User: How can a nanobody grip a face of β-strands where charged side chains lie among aromatic rings? The target is single-stranded DNA-binding protein from Synechococcaceae cyanobacterium SM2_3_2.

Target sequence: MNQVILIGHLTANPESRYFASGANVTHFRIAVDRPKPRENQPQTDFFHCQAWGKLGDIISEFTRMGHQVAVQGSIHIESYDYEGQLRWKTYVKAENVRFLTSKAEATRLTEVREATAV

Starting nanobody: QVQLVESGGGLVQAGGSLRLSCAVSGRTDGIDAMGWFRQAPGKEREFVATIRWRNGETLYADSVKGRFTISRDTAKNMVFLQMNSLKIEDTALYYCAVQQGSEGDLIPDRVWYDYWGQGTQVTVSS

Backbone model:
């Protein structure tokens, strides 16, 4: 069994990518605060997430940097070749996402993001 | 939150050199990697170089290997990009980016970075 459930905030706007096959993937990263962090340990964990197809489209349409989401999915470990070197990446493949940021808060976060973003 | 401010861009002739700097402030205790990316007109933001904060491990795009050197100063919370033997093709807006949290190997993909600077322009003329 490979199941993960995370509640956290997007660190950046989601980014969708489209492939020649017609498939699409949406990338997003979420920050998850540790409940009882020790003094000399990180306070927050950061997770890379992928959502495929329609789920990815919905995430890209309805979420932005700073939005809170609940993600249910599985942990994937993949190898890839980068310029002759074998490298590894770990990510969460999202299966379900629940949007936890209210419409009013989403509007406020959009205004703050536009004032501070490139 | 982490704030990033790039500097050191400018106009330079082909074959010349520039050194870019990026000052990092805010919550810096979770930094795992720092990277440089660039965006030329009409193109997507592309990977240039990245460095592991804790040990200095580096990764470069093939297009810049041997010409560019990424380095960091953890005491001053700064990352640098020394750019030598500049080509017209190196003309772009250069961005500093940070990845927080350790997730394995350095990854040369912009979607794996959490925070970004506003960029510094590098223009290489013939």
């Amino acid at each position: 069994m490979n199941q993960v459930i995370l509640i956290g905030h997007l660190t950046a706007n989601p980014e969708s990518r489209y492939f020649a096959s017609g498939a699409n993937v949406t990338h997003f990263r979420i920050a998850v605060d540790r409940p009882k962090p020790r003094e000399n340990q990180p306070q927050t964990d950061f997770f890379h997430c992928q959502a495929w197809g329609k789920l990815g489209d919905i995430i890209s349409e309805f979420t932005r940097m700073g939005h809170q989401v609940a993600v249910q999915g599985s942990i994937h470990i993949e190898s890839y070749d980068y310029e002759g070197q074998l490298r590894w990446k770990t990510y969460v493949k999202a299966e379900n996402v629940r949007f936890l940021t209210s419409k009013a808060e989403a509007t406020r976060l959009t205004e703050v993001r536009e004032a501070t973003a490139v | 939150q982490v704030q990033l401010v790039e500097s050191g861009g400018g106009l330079v002739q082909a074959g010349g050199s520039l050194r870019l700097s990026c000052a990092v402030s805010g919550r810096t205790d979770g930094i795992d990697a720092m990277g440089w990316f660039r965006q030329a007109p009409g193109k997507e933001r592309e990977f240039v170089a990245t460095i592991r904060w804790r040990n200095g491990e580096t990764l470069y795009a093939d297009s810049v290997k041997g010409r560019f050197t990424i380095s960091r100063d953890t005491a001053k919370n700064m990352v640098f990009l020394q750019m030598n033997s500049l080509k017209i093709e190196d003309t772009a807006l250069y961005y500093c980016a940070v990845q927080q949290g350790s997730e394995g190997d350095l990854i040369p993909d912009r979607v794996w970075y959490d925070y970004w600077g506003q960029g510094t322009q590098v223009t290489v003329s013939s």

Expert: It has to cover the rings while leaving the charges polar partners or access to water. This one approaches mainly through its CDR3 loop. All structures and outcomes here are computed predictions, not measurements. Numbering runs sequentially along each chain, without an antibody scheme. Every mutation is in the binder, and each step is compared with the parent, the best design so far.

User: Is the target predicted to be bound less tightly after W112N?

Expert: Yes, less tightly. In CDR3, W112 lies against the target's H48 and K89, whereas asparagine only grazes R29 and H48. The broad indole probably supplies a surface that a small amide cannot. The parent stays.

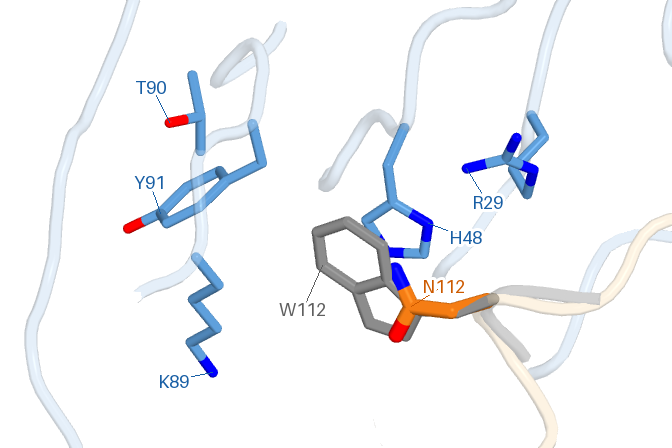
W112N near the target's R29, H48 and K89, with the old side chain gray, the new one orange and target residues blue. Dashes in these pictures mark polar contacts in a single prediction; the text follows the consensus of the predictions, so the two can differ.

User: Say what V111N, next door, does to the modelled interaction.

Expert: It loosens it greatly, so the mutation is dropped. Valine nestles among the target's E15, R17, H27 and H48. The variant has no reliable pose, so I can only infer that a polar amide suits this spot poorly.

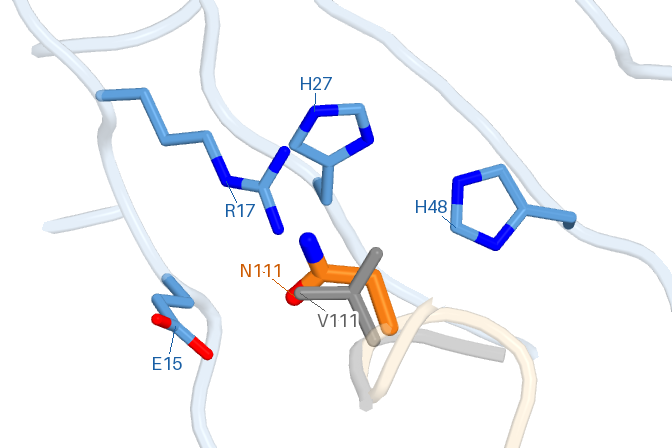
V111N with the target's E15, R17, H27 and H48.

User: Do M34V and G104P together make this a better binder?

Expert: Yes, in the prediction, and both carry forward. Position 34, in CDR1, makes no lasting target contact with either residue. In CDR3, G104 has none either, while proline brushes the target's W88 and T90. Proline may stiffen the loop usefully, but neither mutation is tested alone.

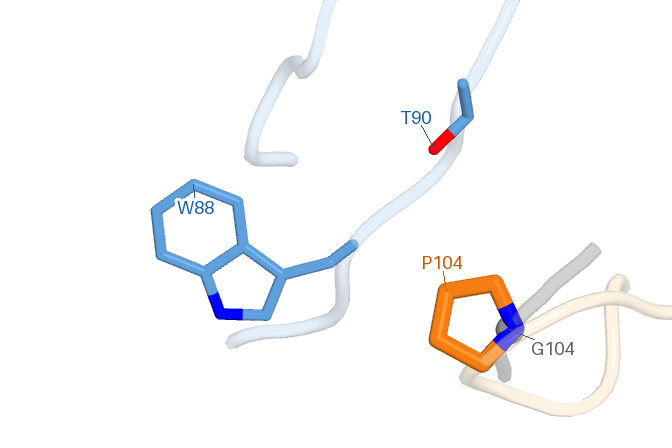
G104P beside the target's W88 and T90.

User: Does the variant with R27Y, G101Y and P104H bind less well than the new parent in the model?

Expert: Yes, far less well. Y27 in CDR1 and Y101 in CDR3 only skim the target, as their predecessors do, while H104 trades light contact with the target's W88 and T90 for packing on K89. New polar contacts appear elsewhere, but binder L59 leaves target R87, and binder Q100 loses a backbone hydrogen bond to target R29. These contacts single out no cause, and the parent stands.

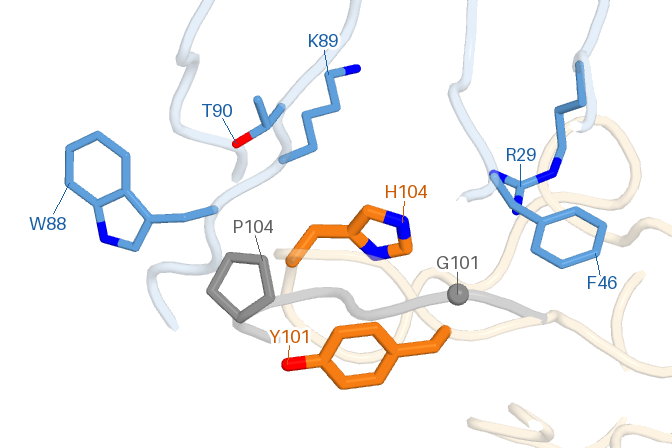
P104H and G101Y near the target's F46, W88, K89 and T90.

User: I'm curious whether L59I, G101D and D109E leave the target held more firmly.

Expert: No, the predicted hold is much weaker, and none is kept. In the parent, L59 in CDR2 rests on the target's Y82 and R87, G101 grazes F46, and D109 in CDR3 forms a salt bridge with R17. The variant cannot be placed with confidence, so the responsible mutation is unknown.

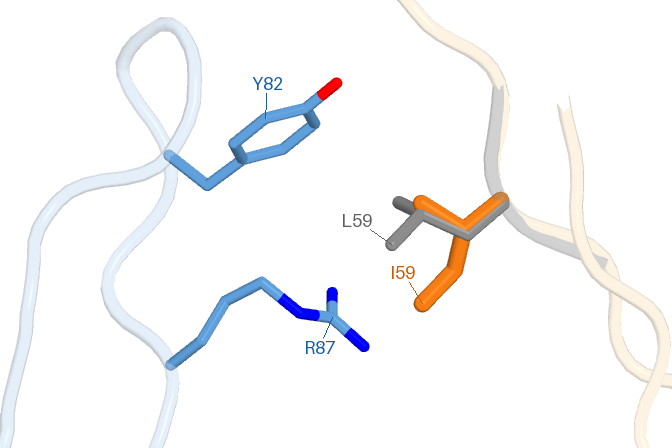
L59I, laid onto the parent's pose, by the target's Y82 and R87.

User: Would V111L change the predicted binding?

Expert: Yes, it binds more weakly, so valine stays. Leucine keeps the target's E15, R17 and H27 but loses H48. Both side chains are hydrophobic, so the cost probably lies in how the longer one fits this parent's pose.

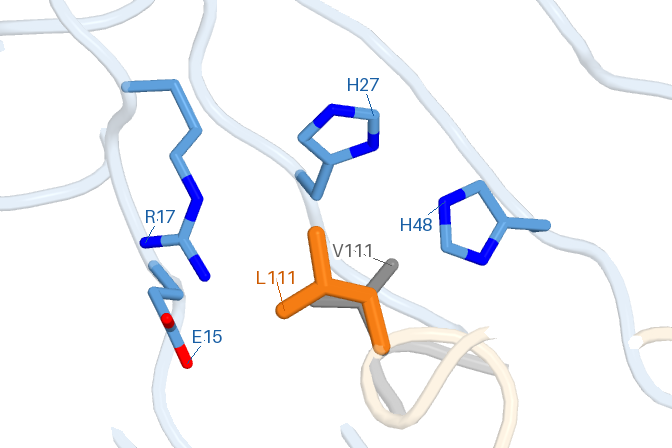
V111L among the target's E15, R17, H27 and H48.

User: Does the modelled grip loosen with L59N?

Expert: Yes, greatly. Asparagine forms a hydrogen bond to the target's R87 but gives up leucine's packing on Y82 and R87. Nonpolar contact with the ring and the arginine's stalk seems worth more than an exposed hydrogen bond. Leucine remains.

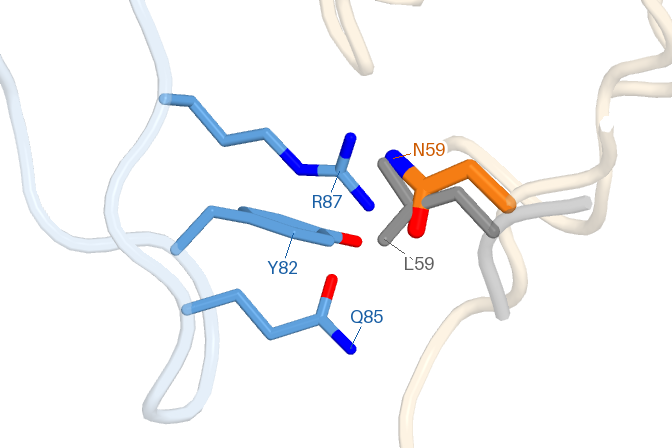
L59N near the target's Y82, Q85 and R87.

User: Tell me what E103Q does to the interaction.

Expert: It is predicted to tighten it, and this becomes the parent. E103, in CDR3, forms a salt bridge with the target's R29 in the starting design, but in the current parent it merely grazes T90. Glutamine hydrogen-bonds to both the side chain and backbone of T90, plausibly because an amide can donate hydrogen bonds and a carboxylate cannot. Nearby, binder P104 settles on target K89 and T90, and binder D105 pairs backbones with target W88, although some other loop contacts lapse.

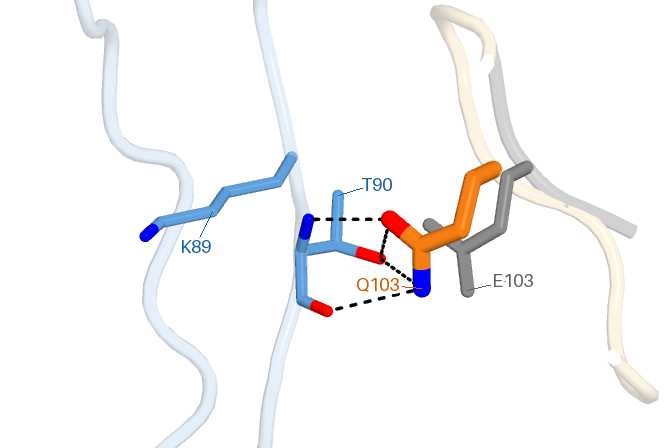
E103Q beside the target's K89 and T90.

User: Is the binder any better with L59R, V111T and D114S?

Expert: No, it is predicted to be far worse, so all are discarded. R59 keeps the target's Y82 and hydrogen-bonds to Y80, but leaves R87. T111 retains H27 and a backbone hydrogen bond to R29 while losing E15 and R17. At the far end of CDR3, S114 replaces aspartate's salt bridge to R29 with a hydrogen bond and loses T11. Binder F47 and P108 also come off target Y82. New polar contacts elsewhere apparently cannot offset these losses.

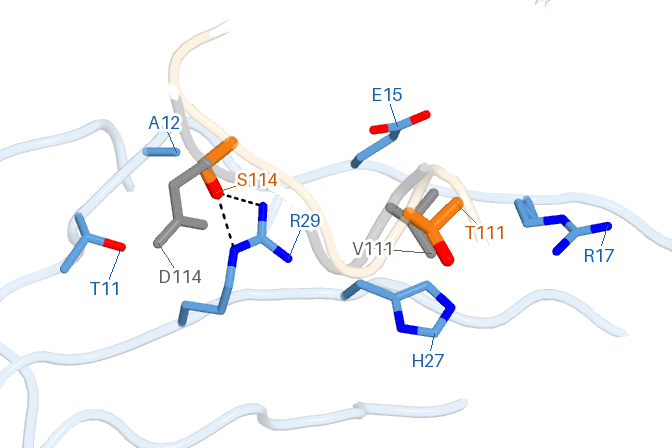
V111T and D114S near the target's T11, E15, R17, H27 and R29.

User: Is the variant with S102N, V111L and Y115N expected to bind less well than the parent?

Expert: No, it is expected to bind better, and all three carry forward. CDR3 positions 102 and 115 only brush the target's T90 and T11, respectively, before and after. L111 keeps valine's packing on E15, R17 and H27 and its backbone bond to R29. Unlike the earlier parent, this one has no packing between V111 and target H48 to lose, which may be why leucine is now tolerated. The contacts do not explain the gain or assign it to one mutation.

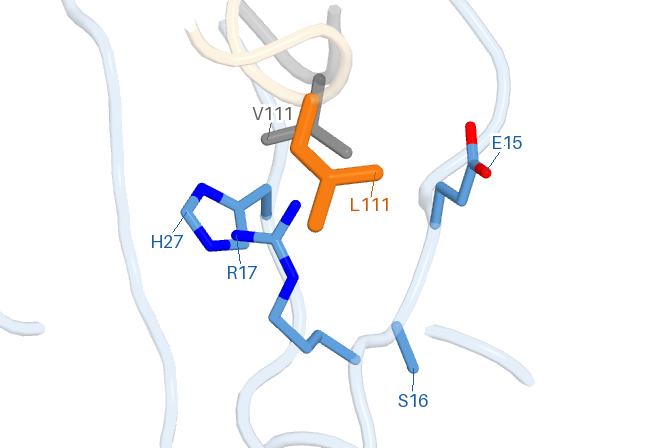
V111L with the target's E15, S16, R17 and H27.

User: I wonder whether G101L leaves the target more firmly bound.

Expert: No, less firmly in the model, and glycine stays. Glycine hardly reaches the target's F46, while leucine lies against target F46, F47 and H48. The added contact does not account for the decline.

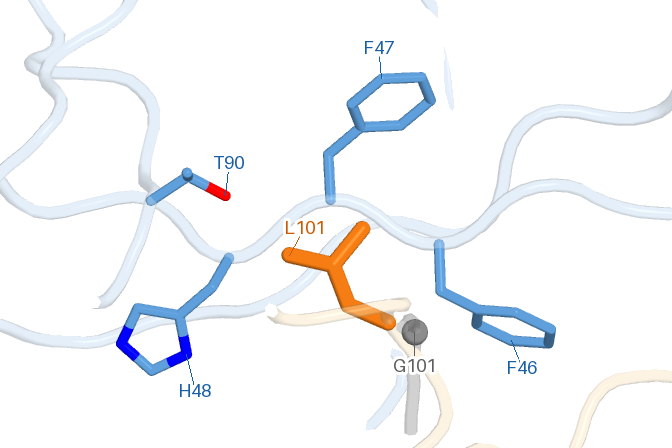
G101L against the target's F46, F47, H48 and T90.

User: Would Q100E, R110N and W112Y, all in CDR3, make the modelled binding any different?

Expert: Yes, weaker, so the parent holds. E100 stays on the target's F46 and adds a hydrogen bond to T11, while binder D114 loses its own. N110 hydrogen-bonds to target R17, removing a close pair of positive charges but also the salt bridge to E15. Y112 covers H27 and H48 without reaching K89 and Y91 as tryptophan does. The lost bridge and smaller ring are both plausible costs.

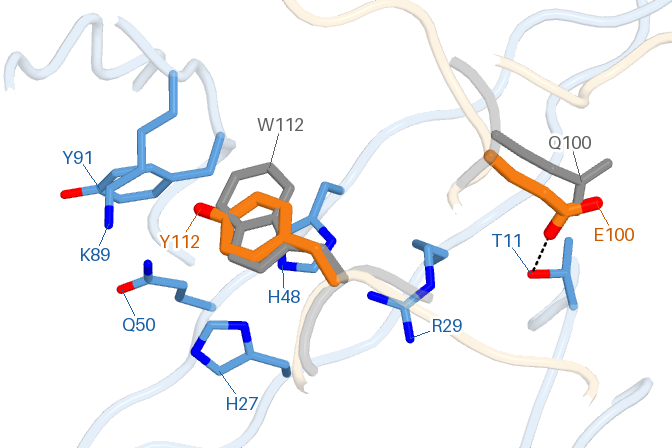
W112Y and Q100E near the target's T11, H27, H48, K89 and Y91.

User: Will the target be bound less tightly after G101M?

Expert: No, about as tightly by prediction, and the parent is retained. Where glycine scarcely touches, methionine reaches the target's F46, F47, H48 and T90, though binder P104 comes off T90. Its flexible chain may fit more easily than branched leucine, but filling this space brings no clear benefit.

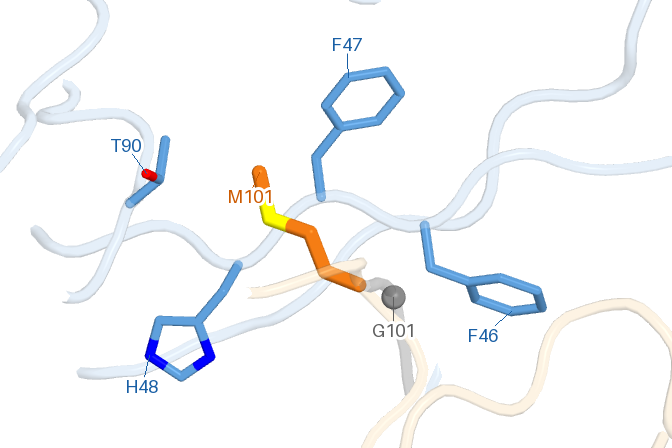
G101M against the target's F46, F47, H48 and T90.

User: What do P104Y, W112D and D114Y do to the interaction?

Expert: They loosen the predicted interaction greatly and are not kept. Y104 loses proline's contacts with the target's W88, K89 and T90. D112 exchanges broad packing for a hydrogen bond to H27 and a salt bridge to K89. Y114 lies on A12, F28 and R29 but forfeits aspartate's bonds to T11 and R29. Binder D105 also loses its backbone pairing with target W88, and binder R110 its bridge to target E15, suggesting a disturbance across the loop.

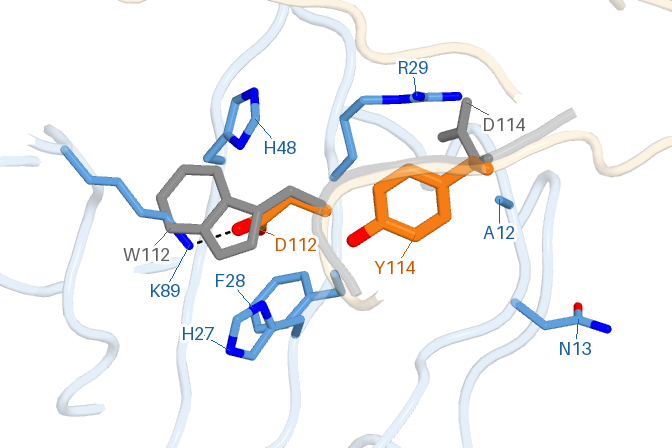
W112D and D114Y near the target's A12, H27, F28, R29 and K89.

User: Do D109Y and W112I make a better binder?

Expert: No, a far worse one in the prediction, and the parent remains. Y109 rests on the target's Y80 instead of forming a salt bridge with R17, and I112 keeps only H48 of tryptophan's partners. Either loss could matter, since both mutations are made together.

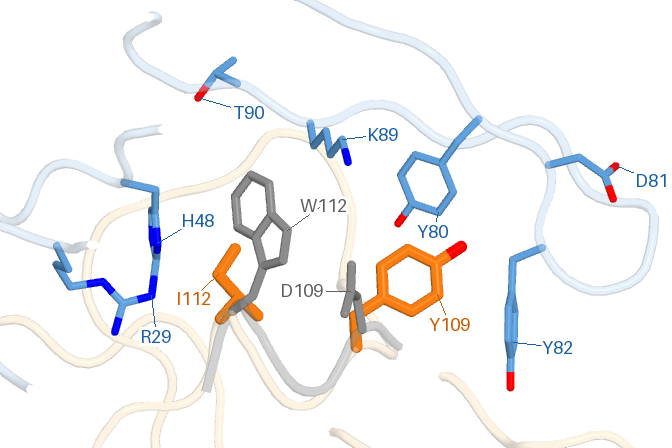
W112I and D109Y near the target's H48, Y80 and K89.

User: Which design comes out best overall?

Expert: The one carrying M34V, S102N, E103Q, G104P, V111L and Y115N. It is predicted to bind far better than the start, with a confidently modelled interface.

Final sequence: QVQLVESGGGLVQAGGSLRLSCAVSGRTDGIDAVGWFRQAPGKEREFVATIRWRNGETLYADSVKGRFTISRDTAKNMVFLQMNSLKIEDTALYYCAVQQGNQPDLIPDRLWYDNWGQGTQVTVSS

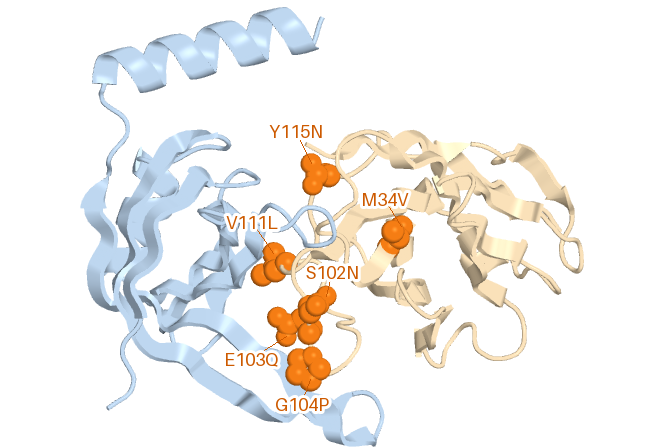
The final complex, with the target pale blue, the binder pale orange and side chains that differ from the start as orange spheres.

User: What does this target want from a binder?

Expert: The predictions favor broad packing flanked by well-placed polar groups. Tryptophan at binder position 112 spans the target's H27, H48, K89 and Y91. A hydrophobic residue at 111 sits on target E15, R17 and H27, with the choice of valine or leucine apparently depending on the rest of the loop. Leucine at 59 covers target Y82 and R87, with binder F47 and P108 also on Y82. Glutamine at 103 hydrogen-bonds to target T90, beside a proline at 104 resting on that strand.

Binder D109, R110 and D114 pair with target R17, E15 and R29, respectively. These look worth keeping, though they are only ever changed alongside other mutations. The predictions argue against smaller side chains at 112, polar ones at 59 or 111, and added bulk at 101, where glycine does at least as well as anything tried.